The target was a DUF5753 domain-containing protein from Actinospica acidithermotolerans, possibly just one domain of it. Its site centred on a loop running into an exposed strand, with neighbouring strands alongside. The binder was an antibody Fv, with heavy chain (HC) and light chain (LC) each numbered sequentially. Every structure and every shift in binding came from computation, not measurement.

The target sequence was: MVHTVRLVGADVSLIRLHRSGSNPSRWRQEHLEVVLDSSDLFAELCGGCGLPMLERIDPYGSLMLSSAEMDQFVTELSGLRQREKARFSGELFDRIEQLARRCSADSDLQLRIDGD

The starting antibody was: VH: QVQLVQSGAEVKKPGASVKVSCKASGYTFLDYAIHWVRQAPGQGLEWMGTILVNIGLPNYAQKFQGRVSMTRDTSTSTVYMELSSLRYEDTAVYYCARIEYRDTGYELSLYVSENFYWGQGTLVTVSS VL: QSVLTQPASVSGSPGQSITISCTGTSSDIGDDDDVSWYQQHPGKAPKLMIYEVSKRPSGVSSRFSGSKSGNTASLTISGLQAEDEADYYCFSPSSTDAYVFGGGTKLTVL

Predicted complex (target, then binder):
Amino acid sequence: MVHTVRLVGADVSLIRLHRSGSNPSRWRQEHLEVVLDSSDLFAELCGGCGLPMLERIDPYGSLMLSSAEMDQFVTELSGLRQREKARFSGELFDRIEQLARRCSADSDLQLRIDGD
Amino acid sequence: QVQLVQSGAEVKKPGASVKVSCKASGYTFLDYAIHWVRQAPGQGLEWMGTILVNIGLPNYAQKFQGRVSMTRDTSTSTVYMELSSLRYEDTAVYYCARIEYRDTGYELSLYVSENFYWGQGTLVTVSS
Amino acid sequence: QSVLTQPASVSGSPGQSITISCTGTSSDIGDDDDVSWYQQHPGKAPKLMIYEVSKRPSGVSSRFSGSKSGNTASLTISGLQAEDEADYYCFSPSSTDAYVFGGGTKLTVL
């Protein structure tokens, strides 16, 4: 697919990993739920934000975070929300936080953040 | 200029633990996985496990399950291998090595490509 | 690890060709083309010689070639030279561990 580069969001998905077939070097990703960054706002706010975990989000790539990383993710998300309260949709933030808390509660889950 | 630089040689007593570090540079740390491989004196190469760096998800060889821990620190681009309850037969050179991983959004897989790089090795000696 | 079987040693004279075998099962060598070969000189880290059964990394001599038939992978070295004297290991995914090495083969150049 060859298209001009455009602004992309940072969609947040809750993932469960399964072993695939008989080979333990292969995994299948089950996408349980996704929060779409339809307005590209989350991606824009994370870029250059100075928060160590959120700044790793790549609008042209992917970032996966473990269940154990969710405390830091939620803390940083709350800090970003406080800093950017004039620009933030409470609904987008609430949905992302909800996935992070589900991920935190289940060590078999991961949070996946993808650029479009 | 891909580099994997490992911590220095260690001497440990039986029953202790050792933690070997492997600092990555010259590439995007999160895009790859890291194997740990050891070689006892006069012996062959032995695969110990792999860590998917992006997730921090380890996958251990059955032989080492329960004694090995593999972790990473994304802020320093460093992976760690810790081996506990050391025995004399754990005396070996321990290597980290970079391996490819492919992520389609639906599948994750590991594979060897020409972009496979070894660390310089870390001698761990277990003696009384 | 007993999954991948290599001969303990092979030998050849300068200029000859030799082949090192690596035999596994249908659930490792037979199932997956993620098979690689490493050369190791004494006191040094291993070096990747072949990946994906038959591909050579940049900088590896065309004297080294790889192939696979059924459950056996093969490394062939043509035009043997003294510096080829080393240990050689195959490496493959397996059904029990994500990866496993072969037991290693000592190549002696006579």
């Amino acid at each position: 697919m060859v298209h001009t580069v455009r602004l992309v969001g940072a969609d947040v998905s809750l993932i469960r990993l399964h072993r695939s077939g008989s080979n333990p070097s292969r995994w299948r990703q089950e996408h349980l739920e996704v929060v779409l960054d339809s307005s590209d706002l989350f991606a824009e706010l994370c870029g250059g934000c100075g928060l160590p975990m959120l700044e790793r989000i790549d609008p042209y790539g992917s970032l996966m975070l473990s269940s154990a990383e969710m405390d830091q993710f939620v803390t940083e998300l709350s800090g970003l929300r406080q800093r950017e309260k004039a620009r933030f949709s409470g609904e987008l933030f609430d949905r992302i936080e909800q996935l992070a808390r589900r991920c935190s509660a289940d060590s078999d889950l991961q949070l996946r953040i993808d650029g479009d | 200029q891909v580099q994997l630089v490992q911590s220095g040689a260690e001497v440990k007593k039986p029953g202790a633990s050792v933690k070997v570090s492997c600092k990555a540079s010259g590439y995007t740390f999160l895009d790859y996985a890291i194997h740990w491989v050891r070689q006892a004196p006069g012996q062959g190469l032995e695969w110990m496990g792999t860590i998917l760096v992006n997730i921090g998800l380890p996958n251990y060889a059955q032989k080492f399950q329960g004694r090995v821990s593999m972790t990473r620190d994304t802020s320093t681009s460093t992976v760690y291998m810790e081996l506990s309850s050391l025995r004399y037969e754990d005396t070996a050179v321990y290597y980290c090595a970079r391996i490819e991983y492919r992520d389609t959004g639906y599948e994750l897989s590991l594979y060897v490509s020409e972009n496979f790089y070894w660390g310089q090795g870390t001698l761990v000696t277990v003696s009384s | 690890q007993s999954v991948l079987t290599q001969p303990a040693s092979v030998s050849g004279s300068p200029g000859q060709s030799i082949t090192i075998s690596c035999t596994g099962t249908s659930s490792d060598i037979g199932d997956d083309d993620d098979v690689s070969w490493y050369q190791q000189h004494p006191g040094k880290a291993p070096k990747l010689m072949i990946y994906e059964v038959s591909k050579r990394p940049s900088g590896v001599s065309s004297r080294f070639s790889g192939s696979k038939s059924g459950n056996t992978a093969s490394l062939t070295i043509s035009g043997l030279q003294a510096e080829d004297e080393a240990d050689y290991y195959c490496f493959s995914p397996s059904s029990t561990d994500a990866y496993v090495f072969g037991g290693g083969t000592k190549l002696t150049v006579l």

At the outset, HC CDR3 paired its backbone with target S25, W27 and Q29. HC CDR2 reached target W27 and M64, while the LC met the loop around target N23 and P24. Each design was built on, and compared with, the best so far, which I'll call the incumbent.

The first design combined HC L108I and LC A98E. HC L108, in CDR3, had packed against target L17, W27 and Q29 and paired its backbone with W27; LC A98 had rested on target P24 and S25. The variant showed better predicted binding and became the incumbent. The isoleucine gave up L17 but kept the rest, and the glutamate only grazed P24. Nearby, HC N59 shifted to target R19. A beta-branched side chain may suit this strand-like pairing, but neither swap was tested alone.

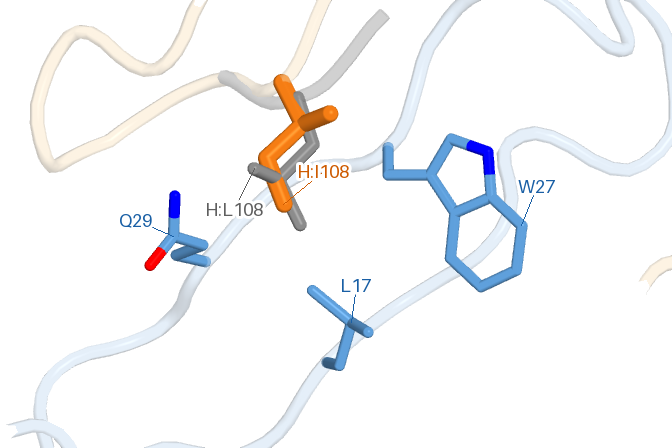
HC L108I is shown with target L17, W27 and Q29, with the old side chain gray, the new one orange and target residues blue. Here and below, any dashes link polar atoms that lie close in one sampled model; the description keeps to bonds found in a majority of the models.

Next came HC N54M, in CDR2, where the incumbent's asparagine hydrogen-bonded to the backbone of target S62. The mutation boosted predicted affinity and was carried forward. Methionine packed against target M64, while HC L57 gained contact with target W27 and LC Y99 with target S25. Presumably this greasy patch rewarded a flexible nonpolar side chain more than a hydrogen bond that water could also supply.

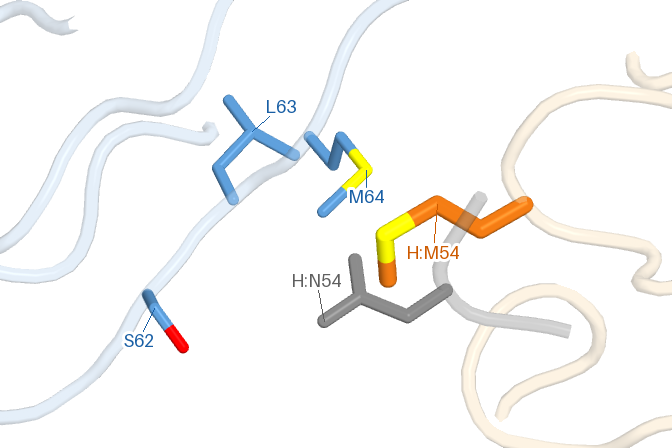
HC N54M is shown with target S62, L63 and M64.

The third design paired HC L110R with LC T96G. HC L110 had packed on target S25 and paired with its backbone, whereas LC T96 only brushed target G21. The prediction was a steep decline from the incumbent. The variant could not be placed reliably, so there were no new contacts to read. A charge at the leucine's site or a looser LC CDR3 might have been responsible.

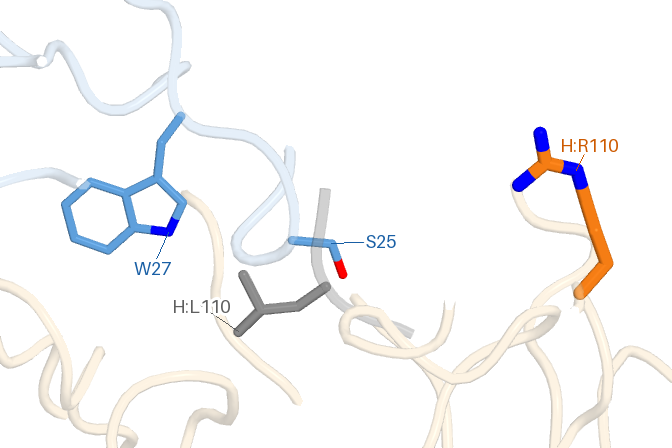
HC L110R is shown with target S25 and W27, the variant overlaid on the earlier design's pose.

Then came HC Y106R with LC D32F. HC Y106 had paired its backbone with target Q29, and LC D32, in CDR1, had scarcely reached target N23. Predicted binding after these swaps was about the same, so neither was kept. Arginine preserved the backbone bond, which needs no particular side chain. The phenylalanine settled against N23, with no evident net benefit.

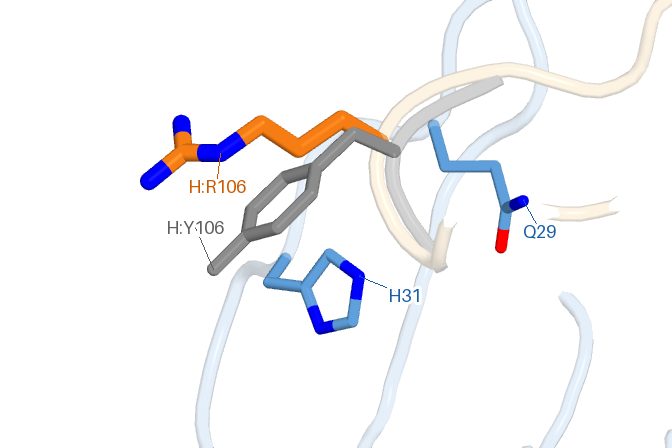
HC Y106R is shown with target Q29 and H31.

The fifth design changed two neighbours, HC Y106H and HC E107P. The tyrosine had held that backbone bond to target Q29, and the glutamate had packed against target R26 and formed a salt bridge with it. This variant showed far poorer predicted binding. Histidine leaned on target H31 and proline still touched R26, but the salt bridge and the Q29 bond disappeared, as did the bond from HC G105 to H31. Proline has no charge and restricts the backbone, so it plausibly upset the pairing, though the histidine could have contributed.

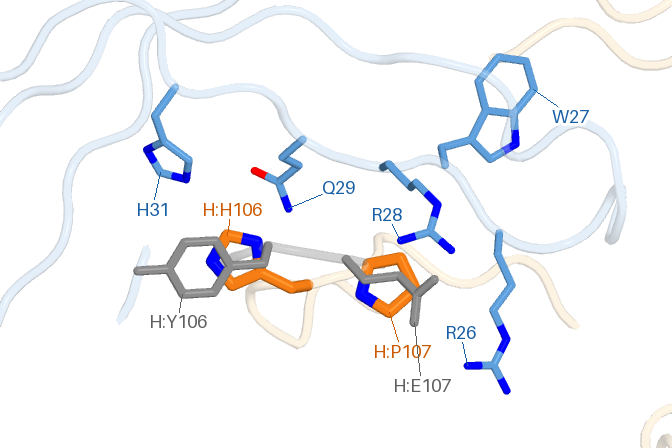
HC Y106H and E107P are shown with target R26, W27, R28, Q29 and H31.

HC Y106R returned, this time with HC L30Y. HC L30, in CDR1, had only skimmed target R56, and HC Y106 had its backbone bond to target Q29. The mutations left predicted affinity essentially intact, and the incumbent stayed. The Q29 bond survived, and the new tyrosine engaged R56 no more than leucine had, suggesting that position 30 was too peripheral to matter much.

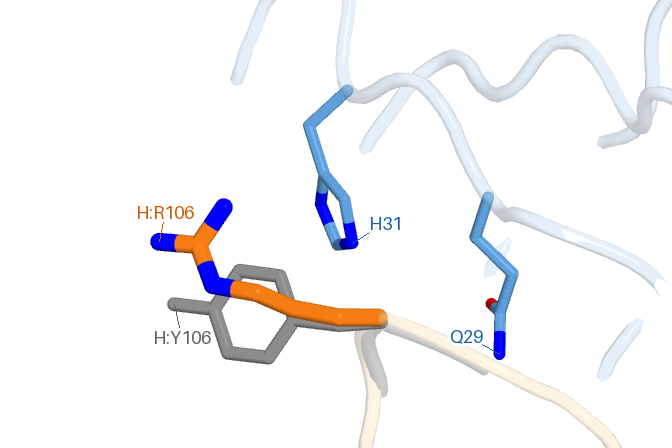
HC Y106R is shown with target Q29 and H31.

The seventh design joined HC L57K to HC G105H. HC L57 had packed against target L17 and W27, and the backbone of HC G105 had bonded to target H31. The prediction showed no real departure from the incumbent. Lysine kept W27 but lost L17. Histidine kept the backbone bond, packed on H31 and hydrogen-bonded to target R112 and D114. A gain may have offset a loss, or those polar bonds may merely have replaced bonds to water.

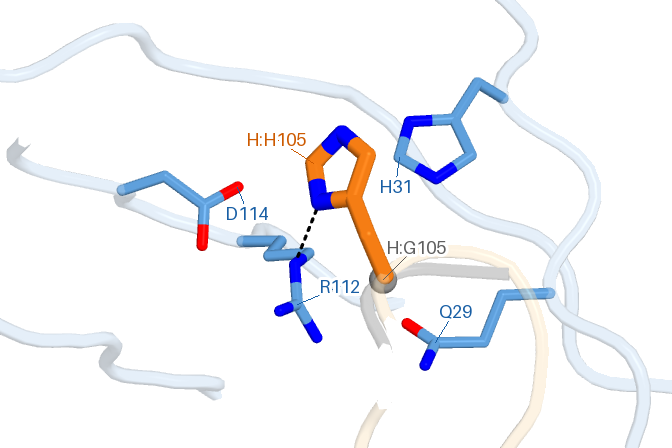
HC G105H is shown with target Q29, H31, R112 and D114.

HC Y106R was then tried alone, again replacing the tyrosine whose backbone met target Q29. Binding after the swap was predicted to be much the same, and it was not adopted. The bond persisted and nothing else moved appreciably. Apparently the ring was dispensable here, which also implied that LC D32F and HC L30Y had each done little alongside the arginine.

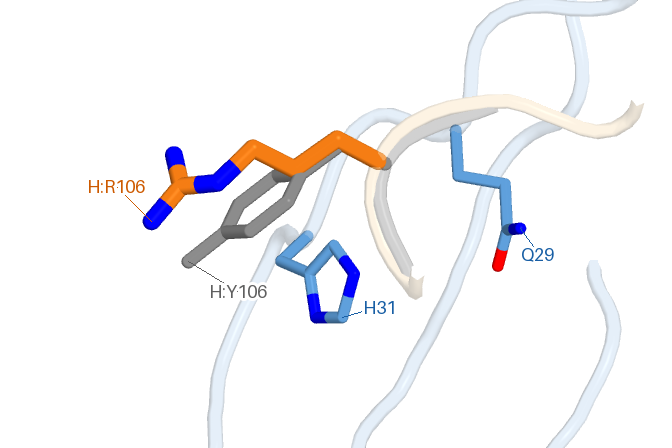
HC Y106R is shown with target Q29 and H31.

The ninth design combined HC L110Y with LC D32F. The leucine had held target S25 through packing and backbone pairing; the aspartate had hardly touched target N23. The variant showed better predicted binding, and both swaps entered the incumbent. Tyrosine retained the S25 contacts and added a hydrogen bond to target W27, while phenylalanine packed on N23. HC M54 also reached target L63, although HC L52 and N59 let go of W27. Since LC D32F had seemed neutral earlier, tyrosine was the likelier contributor.

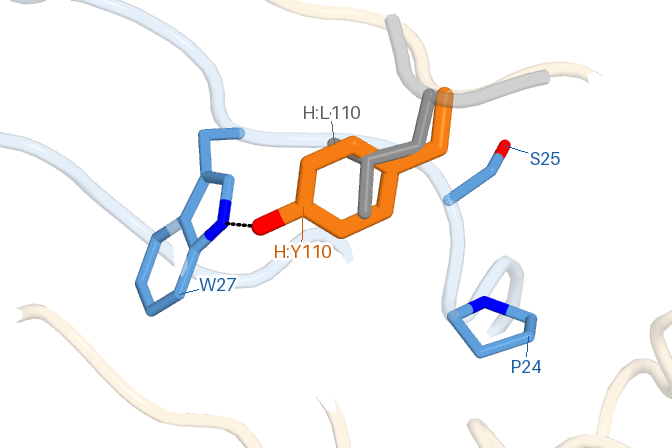
HC L110Y is shown with target P24, S25 and W27.

Next was HC Y110Q alone, replacing the tyrosine that held target S25 and bonded to target W27. The mutation compromised predicted affinity. Glutamine kept the S25 contacts and even gained a hydrogen bond there, but the W27 bond went, and HC L57 lost target L17. Polarity alone seemed no substitute for a rigid ring carrying a hydroxyl.

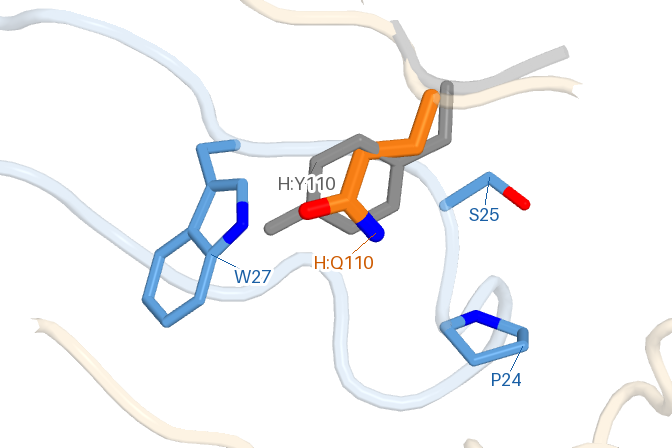
HC Y110Q is shown with target P24, S25 and W27.

The eleventh design paired HC S109M with HC Y110R. The serine had made only glancing contact with target S25 and R26, while the tyrosine engaged S25 and W27. The computed result was a large drop from the incumbent. Methionine packed against R26, which HC E107 stopped packing on. Arginine lay against W27 without hydrogen-bonding to it and bonded to the backbone of target P24. Both designs with arginine here had fared badly, perhaps because target R19 and R26 made the area positive, though each carried a second swap.

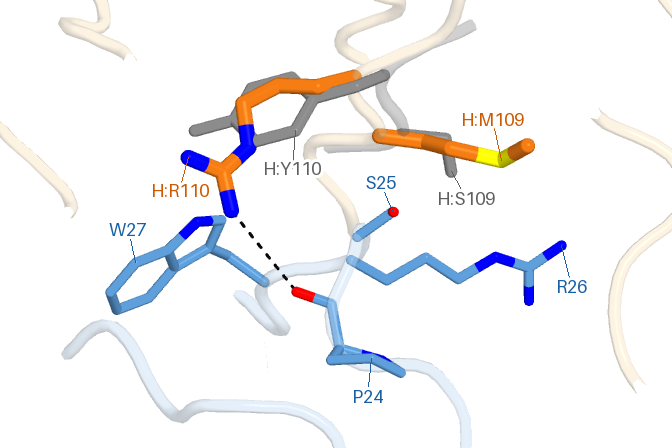
HC Y110R and S109M are shown with target P24, S25, R26 and W27.

Then came HC N59Q with LC F32Y, at residues that had packed on target R19 and N23, respectively. Predicted binding afterwards was about the same, so the incumbent stood. Glutamine hydrogen-bonded to R19 and the backbone of target P24; tyrosine kept N23 and bonded to the backbone of target S22. Bonds to a loop that water can easily reach probably offered little net gain.

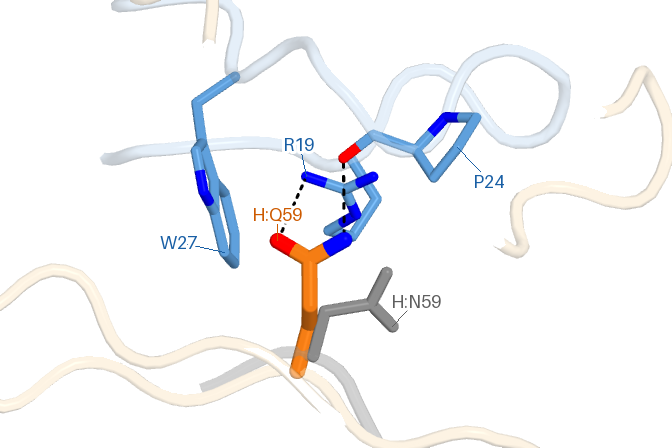
HC N59Q is shown with target R19, P24 and W27.

The thirteenth design restored leucine with HC Y110L and added HC E114G. The tyrosine had engaged target S25 and W27; the glutamate had no lasting target contact. The variant showed poorer predicted binding. Leucine held S25 and packed on W27 but could not hydrogen-bond to it, and HC L57 lost both target L17 and W27. That fitted a preference for tyrosine, although the glycine, also clear of the target, might have loosened CDR3.

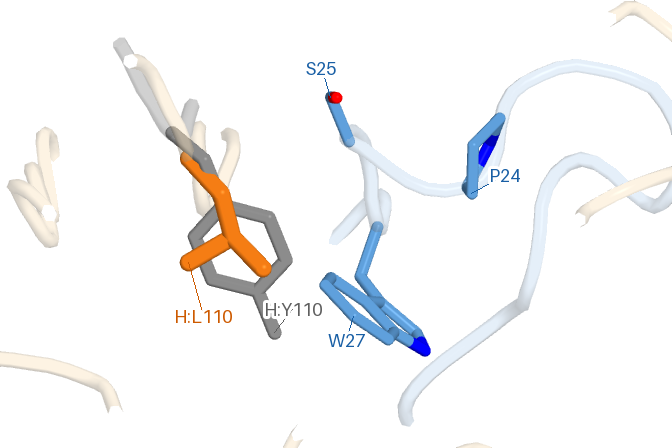
HC Y110L is shown with target P24, S25 and W27.

Another design combined HC Y106F and LC S94L. The tyrosine had paired with the backbone of target Q29, and the serine, in LC CDR3, had lightly touched target S22, N23 and P24. The mutations severely compromised predicted affinity. Phenylalanine kept the Q29 bond, but leucine found no stable contact, and LC F32 lost N23 while HC N59 lost target R19. Because HC 106 had tolerated arginine, I would suspect the bulkier leucine of disturbing the fit around the target loop, though it was never isolated.

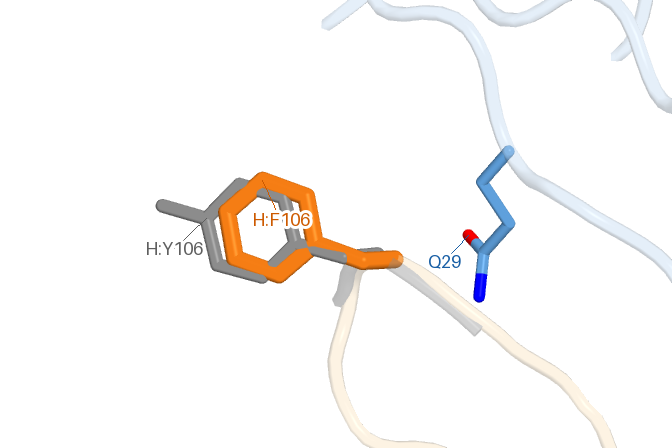
HC Y106F is shown with target Q29.

The fifteenth design joined HC P58E to HC Y110M. The proline, in CDR2, had just grazed target W27, and the tyrosine had held target S25 and bonded to W27. The prediction was a decline from the incumbent. Glutamate only brushed target R19, forming no salt bridge, and methionine kept S25 but not the W27 bond. Losing tyrosine again seemed a likely cause, although proline may also have helped shape CDR2.

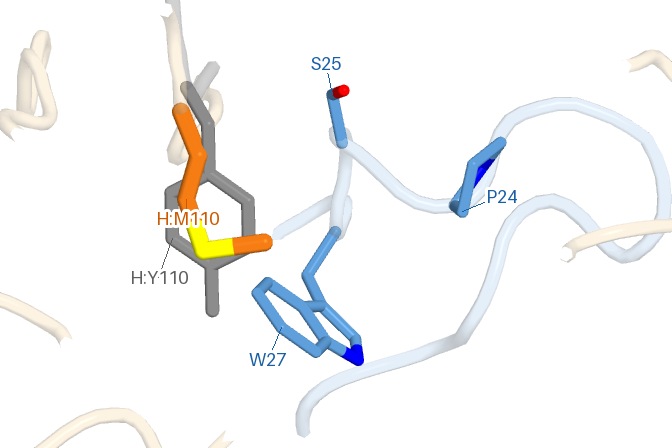
HC Y110M is shown with target P24, S25 and W27.

The best design overall was therefore the ninth, carrying HC N54M, L108I and L110Y with LC D32F and A98E. It was predicted to bind far better than the starting antibody, with a confidently modelled interface.

Its sequence was: VH: QVQLVQSGAEVKKPGASVKVSCKASGYTFLDYAIHWVRQAPGQGLEWMGTILVMIGLPNYAQKFQGRVSMTRDTSTSTVYMELSSLRYEDTAVYYCARIEYRDTGYEISYYVSENFYWGQGTLVTVSS VL: QSVLTQPASVSGSPGQSITISCTGTSSDIGDFDDVSWYQQHPGKAPKLMIYEVSKRPSGVSSRFSGSKSGNTASLTISGLQAEDEADYYCFSPSSTDEYVFGGGTKLTVL

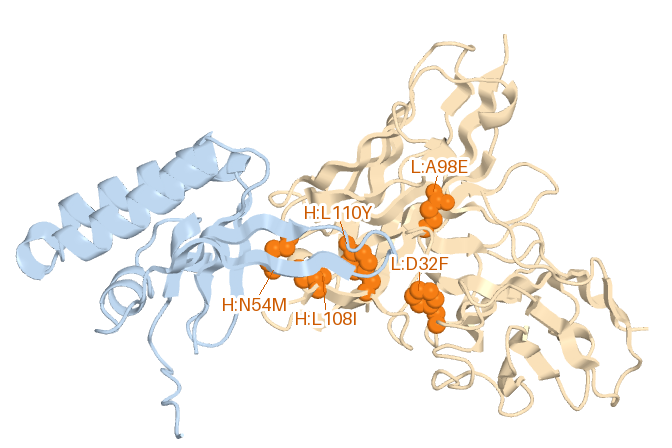
The whole final complex is shown with the target pale blue, the binder pale orange and side chains that differ from the start as orange spheres.

So what did this target want? The predictions favored an HC CDR3 whose backbone paired with target S25, W27 and Q29 through positions 110, 108 and 106. Tyrosine did best at HC 110, isoleucine served at 108, and 106 accepted tyrosine or arginine. Acidic HC D103 and E107 faced target R112 and R26, and framework HC R72 met target E69, though none was tested alone. In HC CDR2, the predictions favored methionine at 54, beside I55, to cover target L63 and M64, while L57 covered target L17 and W27. The LC cradled the target loop, with either phenylalanine or tyrosine acceptable at 32.

They argued against glutamine at HC 110 and, less cleanly because the swaps came in pairs, against arginine, methionine or leucine there, proline at HC 107 and bulk at LC 94. Extra hydrogen bonds around the rim brought no clear predicted gain; preserving the strand pairing and covering the nonpolar patch appeared to matter more.